# Fitting a nanobody to a tetratricopeptide repeat protein

An aspartate stands out on the surface studied here, an acidic side chain with leucines for neighbours. It belongs to a largely helical site on our target, a tetratricopeptide repeat protein from Actinomycetes.

Target sequence: MLLWPIRWRTPRAAIDLGDRLSSRGDLDGALRAFQRAMDSNDYHCRPGGAWWMANLLKRQGDRDAAQACYQRAIDSRHEAWAPRAATDLADMLIEQGHTAMACSYYQLAITYGDPANPDSIWARRAQERLDALLARPDD

Starting nanobody (VHH) sequence: EVQLVESGGGLVQTGDSLRLSCAASGSISSFDLTAWFRQAPGKQRELVARVDMLGRTDYADFAKVRFTISRDTAKQTVYLQMSSLRPEDTAVYYCAVLYDFNLYWGQGTQVTVSS

Predicted starting complex, target first:
Amino acid sequence: MLLWPIRWRTPRAAIDLGDRLSSRGDLDGALRAFQRAMDSNDYHCRPGGAWWMANLLKRQGDRDAAQACYQRAIDSRHEAWAPRAATDLADMLIEQGHTAMACSYYQLAITYGDPANPDSIWARRAQERLDALLARPDD
Amino acid sequence: EVQLVESGGGLVQTGDSLRLSCAASGSISSFDLTAWFRQAPGKQRELVARVDMLGRTDYADFAKVRFTISRDTAKQTVYLQMSSLRPEDTAVYYCAVLYDFNLYWGQGTQVTVSS
């Protein structure tokens, strides 16, 4: 029996597996795969796994669990995943009518990202959405 | 809870300068965002300038050259320095703060720029 390359068992492979299982409707398998990435020591895949799990939970309608997973990605302060997760959580909060809380998460995306950096598309998107919300006369 | 009191508005002539103040009841360095908005009669409220908790500033295009937002942490006050004022700058100017998952607004201060 041959040893496979470490990439077959990597946290990235767990995310890829979770995405495939989700597409086939094996939601329990997808959740376990994303959890494996979240439990890893990988700087990128830990918050990435949290974001993938949050999206799956949101599609299942479990918004409380989705928010908890987005928060884990946000708390990582990862330069890409934290702004992305904060923006997605804010969008979800807007759908629920929680406008002030959404504004705070958009501002977190801006703070943890750098909107002047062209690669920080989520921070820039969060800034655009926050500006639009604060311009509305919803008081 | 945060209380915000704007001041410094008034009637000025085209070309004049004016400094608006927003005095806060809390530590302005802990605010996630402090911003100035304005609303002219019959128009939607629009962003003028913002500063985040890291001190980074951003401006609307119309304000980028003529207006400056700044903070004085000793006085817990945020300023909007406006120069080269024009009649289209006539509006009620509002201070807004995001803090602890809440959005706070001041009562506004009127700026009127005559021809």

Residues are numbered sequentially along each chain, not by an antibody scheme. All structures and outcomes are computed, and none is a laboratory measurement. Each candidate makes replacements in the baseline, the best nanobody so far, and is compared with it.

## 1. Y99->H

Y99, in CDR3, has no lasting contact with the target. Histidine is predicted to be tolerated, and the baseline stands. H99 is equally detached, which probably explains the indifference, although framework R45 loses its hydrogen bond to the backbone of target L134.

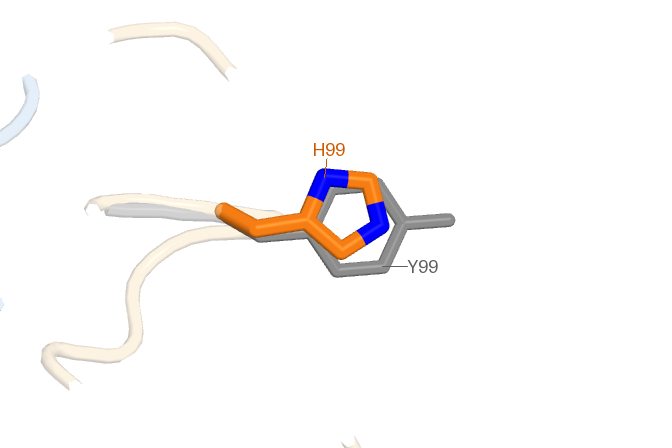
Y99->H, with no target residue near enough to draw; close-ups show old side chains gray, new ones orange and target residues blue. These views use one predicted model apiece and draw its polar contacts as dashes; a bond that most other predictions lack is treated as absent in the text.

## 2. R50->K

In CDR2, R50 lies against target Q127 and forms a salt bridge with target D131. The predicted effect is neutral, so arginine stays. Lysine keeps the bridge but loses Q127, suggesting that charge matters more than that packing. Nanobody D58 now sits near the like-charged D131, and the R45 bond to target L134 disappears.

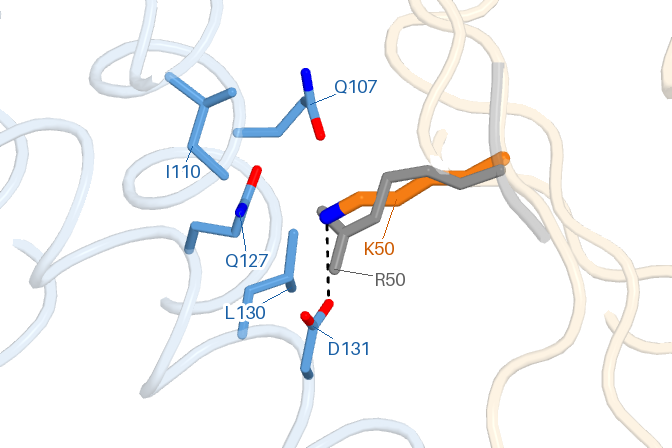
R50->K beside target Q127 and D131.

## 3. R56->N and F101->I

R56 in CDR2 hydrogen-bonds to the backbone of target I110, T111 and G113, while F101 in CDR3 rests on target S104 and Y105. The pair is expected to reduce affinity and is discarded. No reliable binding pose emerges. Asparagine may lack arginine's reach, or isoleucine the ring's broad surface.

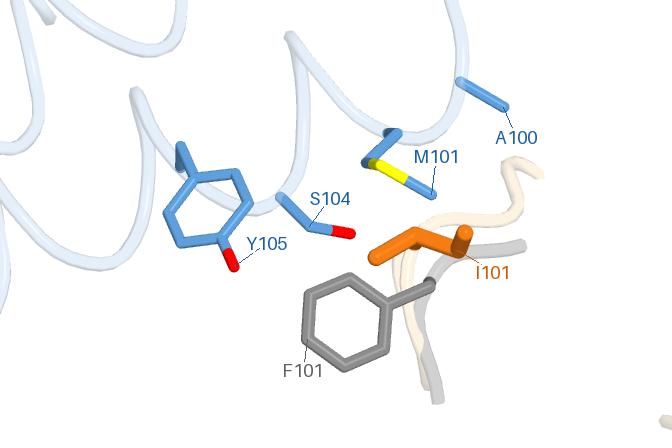
F101->I overlaid on the baseline pose, near target S104 and Y105.

## 4. D52->N and L103->A

D52 in CDR2 grazes target Q107 and T111, and L103 in CDR3 meets target L134. This candidate is inferior by the score and is dropped. Its placement is uncertain. Alanine plausibly gives up hydrophobic contact, but asparagine may share the blame.

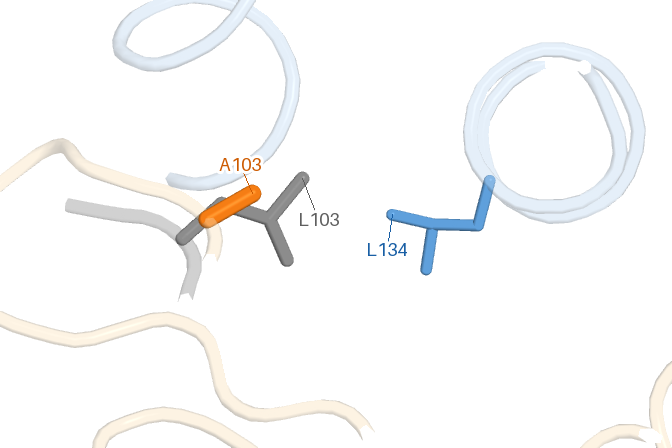
L103->A opposite target L134.

## 5. D32->N and R50->T

D32 in CDR1 only brushes target Q107, whereas R50 pairs with target D131. The predicted effect is negative, and neither replacement is kept. The complex cannot be modelled with confidence. Short, neutral threonine cannot form the salt bridge, making it the likelier cause.

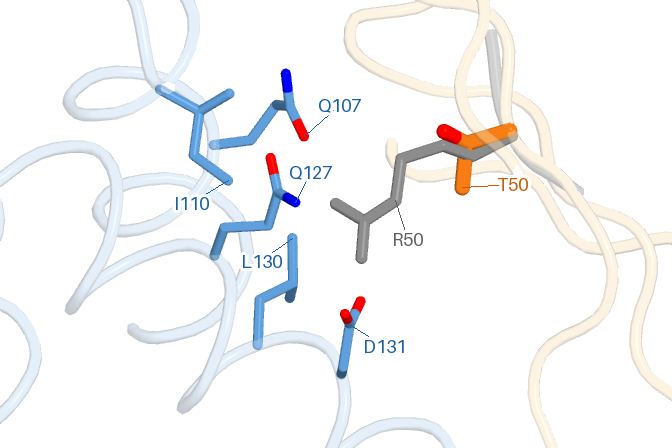
R50->T overlaid on the baseline pose, near target Q127 and D131.

## 6. L33->I and D52->I

L33 in CDR1 leans on target Q107, which D52 also skims. The combination is predicted to be damaging, leaving the baseline unchanged. Without a dependable pose, we can only guess that isoleucine, branched close to the backbone, fits poorly at one or both positions.

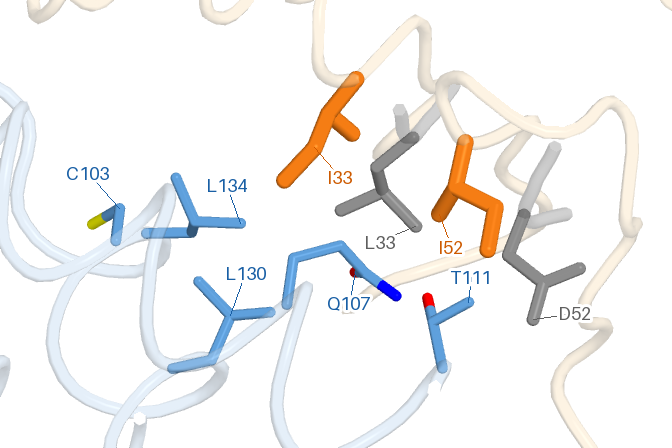
L33->I and D52->I around target Q107 and T111.

## 7. L33->M and D52->S

The same residues beside target Q107 now receive different side chains. This candidate is superior by the score and becomes the baseline.

M33 keeps Q107 and also reaches target L134, while S52 settles against target T111. Nanobody L54 adds contact with target Y112, although D58 loses its hydrogen bond to target Q127. Flexible methionine and small serine may allow a closer fit, but their contributions are not separated.

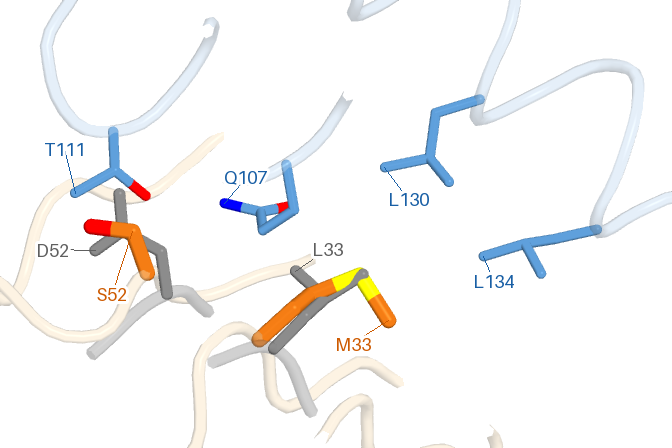
L33->M and D52->S with target Q107, T111 and L134.

## 8. R50->Y

In this baseline, R50 contacts the target through its salt bridge to D131. Tyrosine is expected to reduce affinity sharply and is rejected. No credible pose remains. Since lysine is tolerated alone, the likely problem is loss of positive charge, perhaps compounded by a rigid ring.

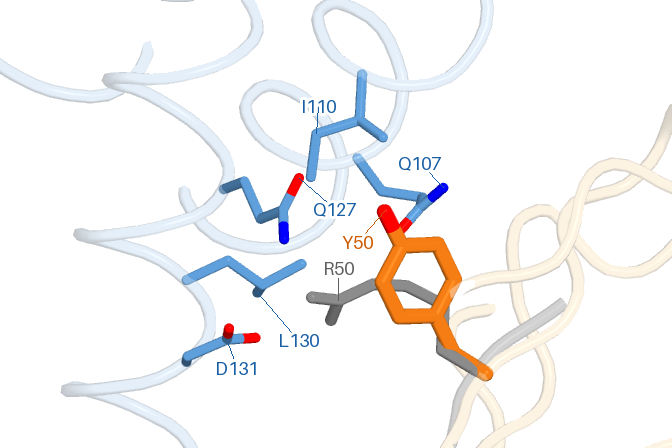
R50->Y overlaid on the baseline pose, near target Q127 and D131.

## 9. S52->A and N102->F

S52 sits against target T111, and N102 in CDR3 lightly touches target S104. The predicted effect is strongly negative, so both are restored. The binding arrangement is unresolved. Either the missing hydroxyl or the added phenyl ring could be responsible.

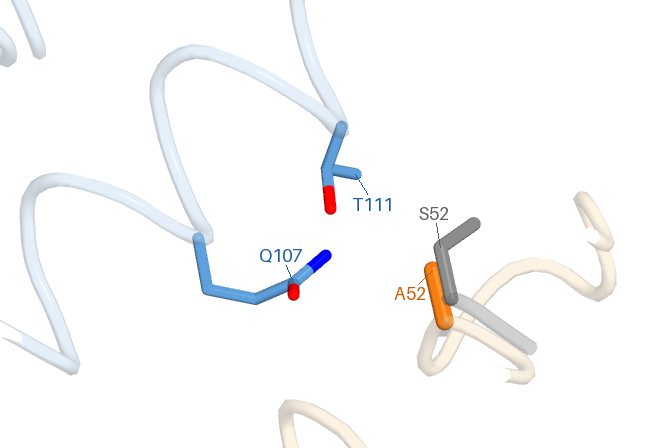
S52->A near target Q107 and T111.

## 10. R50->H and R56->K

R50 bridges to target D131, while R56 bonds to the target backbone at I110, T111 and G113 and lies along P115. Replacing both is predicted to be highly damaging, and the arginines stay. No trustworthy pose is found. Histidine is mostly uncharged at neutral pH, and lysine lacks arginine's broad array of hydrogen-bond donors, so both may contribute.

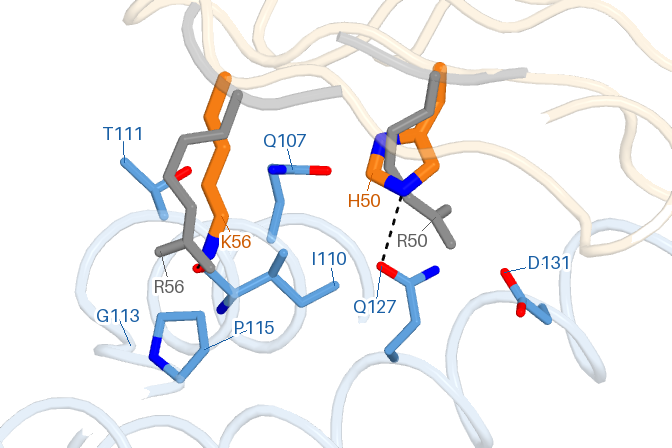
R56->K and R50->H with target I110, T111, G113 and D131.

## 11. M33->L and D58->N

M33 spans target Q107 and L134, and D58 in CDR2 rests against target Q127. The candidate is inferior by the score and is set aside.

Leucine keeps Q107 but misses L134, and N58 scarcely meets Q127. Nanobody S52 and L54 lose their packing on target T111 and Y112 respectively, though R56 gains target D114. Losing methionine's reach may loosen the fit, but this pair cannot establish that.

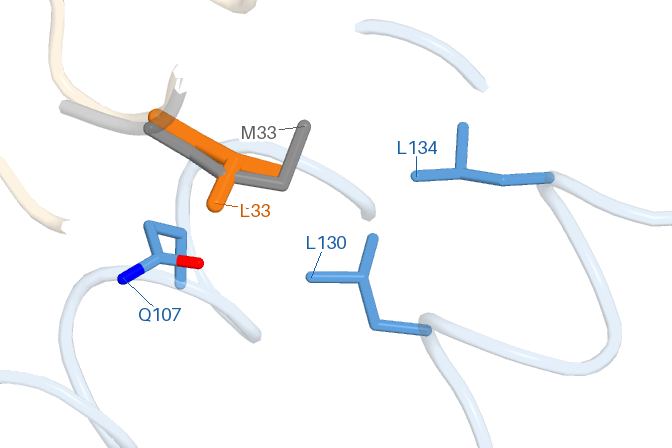
M33->L near target Q107 and L134.

## 12. M53->N and L54->N

In CDR2, M53 grazes target T111, and L54 covers target T111 and Y112. The pair is expected to enhance affinity and enters the baseline.

N53 makes no persistent contact. N54 stays against T111 and hydrogen-bonds to its backbone, while nanobody S52 trades T111 packing for a hydrogen bond to target Q107. Polar groups seem to suit this helix end, where backbone groups tend to be exposed, although neither replacement is tested alone.

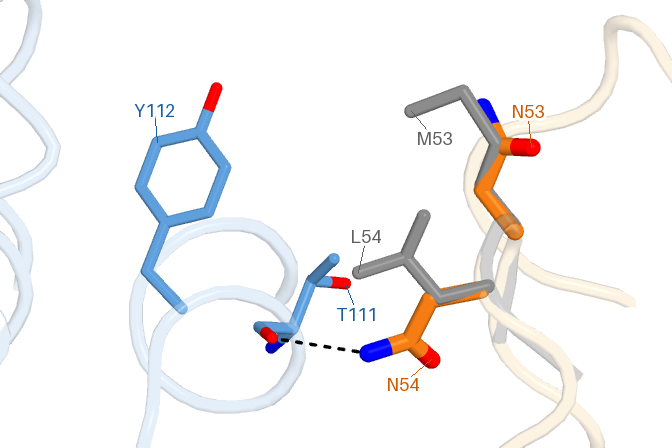
L54->N and M53->N beside target T111 and Y112.

## 13. R50->K and L98->Y

R50 now hydrogen-bonds to target Q127 as well as pairing with D131. L98 in CDR3 nestles among target C103, Q107 and L130. The candidate is far inferior by the score and is abandoned.

It cannot be placed reliably. Lysine's earlier tolerance points to crowding by tyrosine, though arginine may matter more in this baseline.

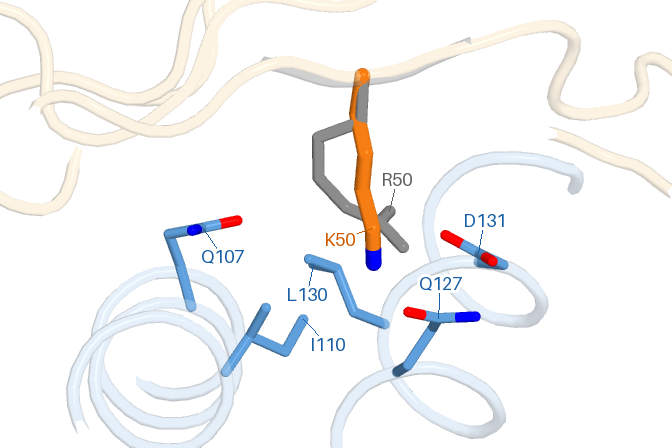
R50->K overlaid on the baseline pose, near target Q127 and D131.

## 14. R50->H and D58->H

Both old residues touch target Q127, and R50 also engages target D131. The predicted effect is severely negative, so the baseline holds. The pose is again indeterminate. Weakened charge pairing at position 50 is a consistent explanation, while the effect of H58 remains unknown.

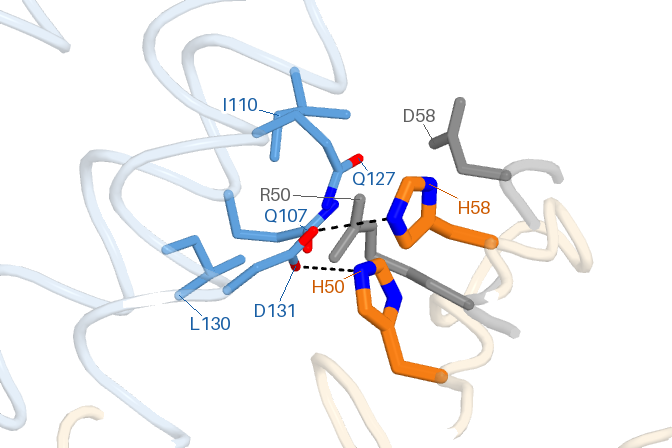
R50->H and D58->H around target Q127 and D131.

## 15. N54->G and L103->F

N54 bonds to the backbone of target T111, and L103 contacts target L134. These replacements are predicted to be very damaging and are not retained. No convincing complex results. Glycine removes the bonding side chain, and phenylalanine may be too bulky.

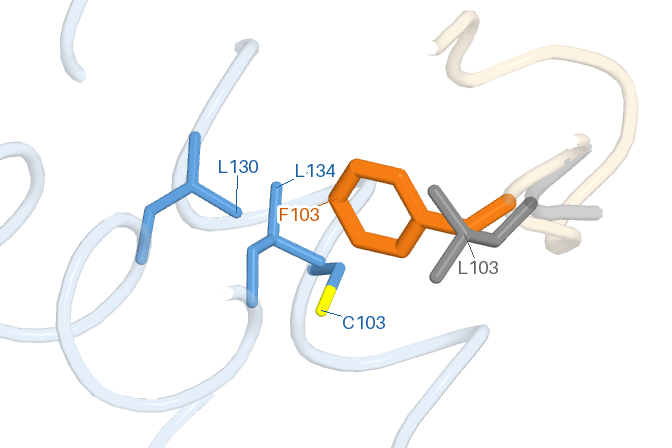
L103->F overlaid on the baseline pose, near target C103, L130 and L134.

## 16. D58->N

D58, still against target Q127, is now replaced alone. The change is predicted to be advantageous and joins the baseline.

N58 only skims target I110, P115 and Q127. Nanobody R50 shifts its packing from Q127 to I110, and R56 exchanges I110 packing for a hydrogen bond to the backbone of target T111. Removing a negative charge near target D131 may ease repulsion. Candidate 11 contains the same replacement, so its loss probably reflects M33->L or the different surrounding loop.

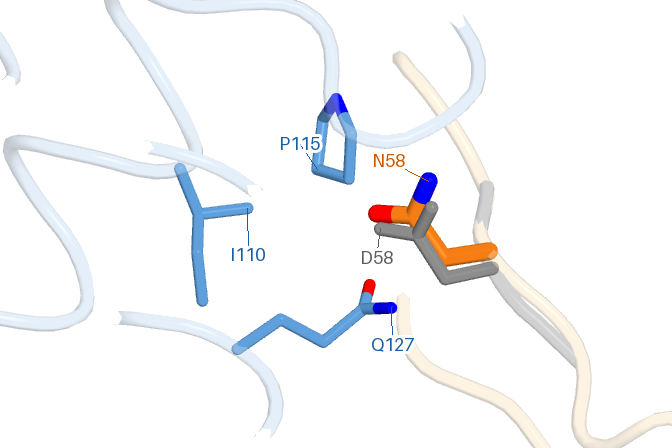
D58->N with target I110, P115 and Q127.

## 17. L98->I and L103->I

L98 touches target C103, Q107 and L130, while nanobody L103 touches target L134. The predicted effect is positive, and both replacements are carried forward.

I98 keeps C103 and L130 and swaps Q107 for target S104. I103 keeps L134 and adds target A100 and C103. Size is unchanged, so the joint benefit probably comes from shape, with earlier branching suiting this largely nonpolar patch.

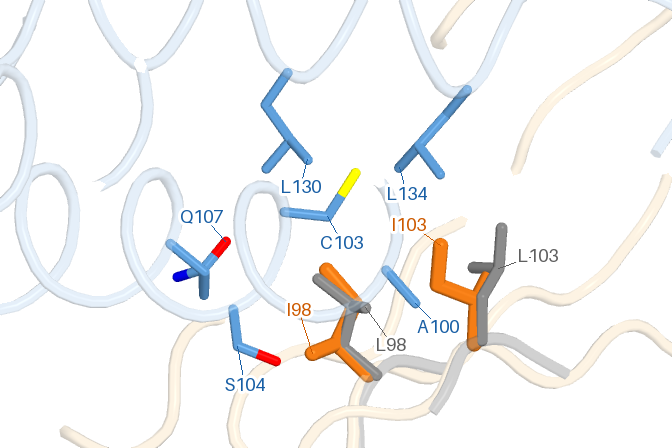
L98->I and L103->I against target A100, C103, S104, L130 and L134.

## 18. S52->Q and N58->M

S52 hydrogen-bonds to target Q107, and N58 lightly contacts target I110, P115 and Q127. The pair is expected to reduce affinity greatly and is rejected.

Q52 loses the hydrogen bond, and M58 rests on P115. Nanobody M33 leaves target L134, R50 leaves I110, and N54 loses its bond to target T111. A new bond from the nanobody's F101 backbone to target S104 apparently cannot compensate. The longer side chains may push CDR2 out of position.

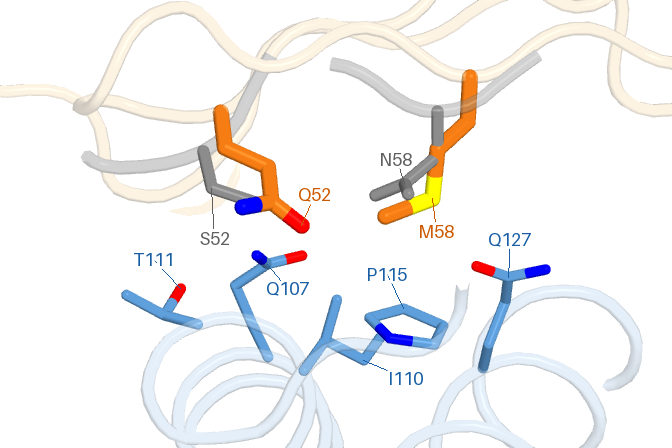
N58->M and S52->Q near target Q107, T111 and P115.

## What the predictions favor

The best design is candidate 17, which is far superior to the start by the score and has a confidently predicted interface. It carries L33->M, D52->S, M53->N, L54->N, D58->N, L98->I and L103->I.

Final sequence: EVQLVESGGGLVQTGDSLRLSCAASGSISSFDMTAWFRQAPGKQRELVARVSNNGRTNYADFAKVRFTISRDTAKQTVYLQMSSLRPEDTAVYYCAVIYDFNIYWGQGTQVTVSS

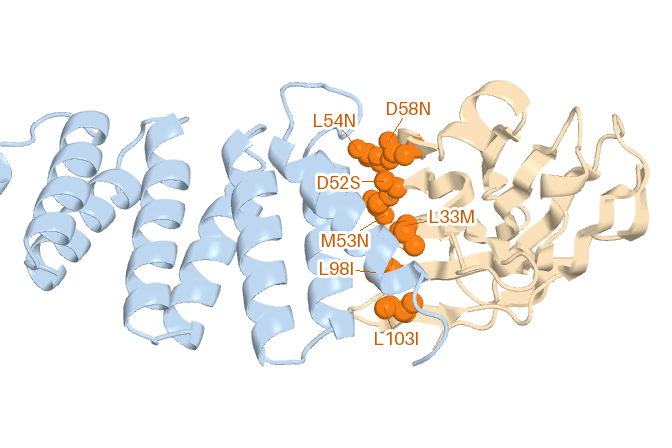
The final complex, with the target pale blue, the nanobody pale orange and side chains that differ from the start as orange spheres.

The predictions favor a positive side chain at nanobody position 50, opposite target D131, and neutral asparagine nearby at 58. Around target Q107 and the backbone from I110 to G113, they favor hydrogen bonding through a small serine at 52, asparagine at 54 and a long arginine at 56.

The nonpolar patch around target C103, L130 and L134 suits methionine at 33 and isoleucines at 98 and 103, supported by framework F37 and W105. Nanobody F101 covers target M101, S104 and Y105, and framework R45 bonds to the backbone of target L134 and R136.

The clearest thing to avoid is losing the charge at 50. On the weaker evidence of paired replacements, the predictions also disfavor large side chains at 52, substitutes for arginine at 56, aromatic rings at 98 or 103, and shrinking 103 to alanine.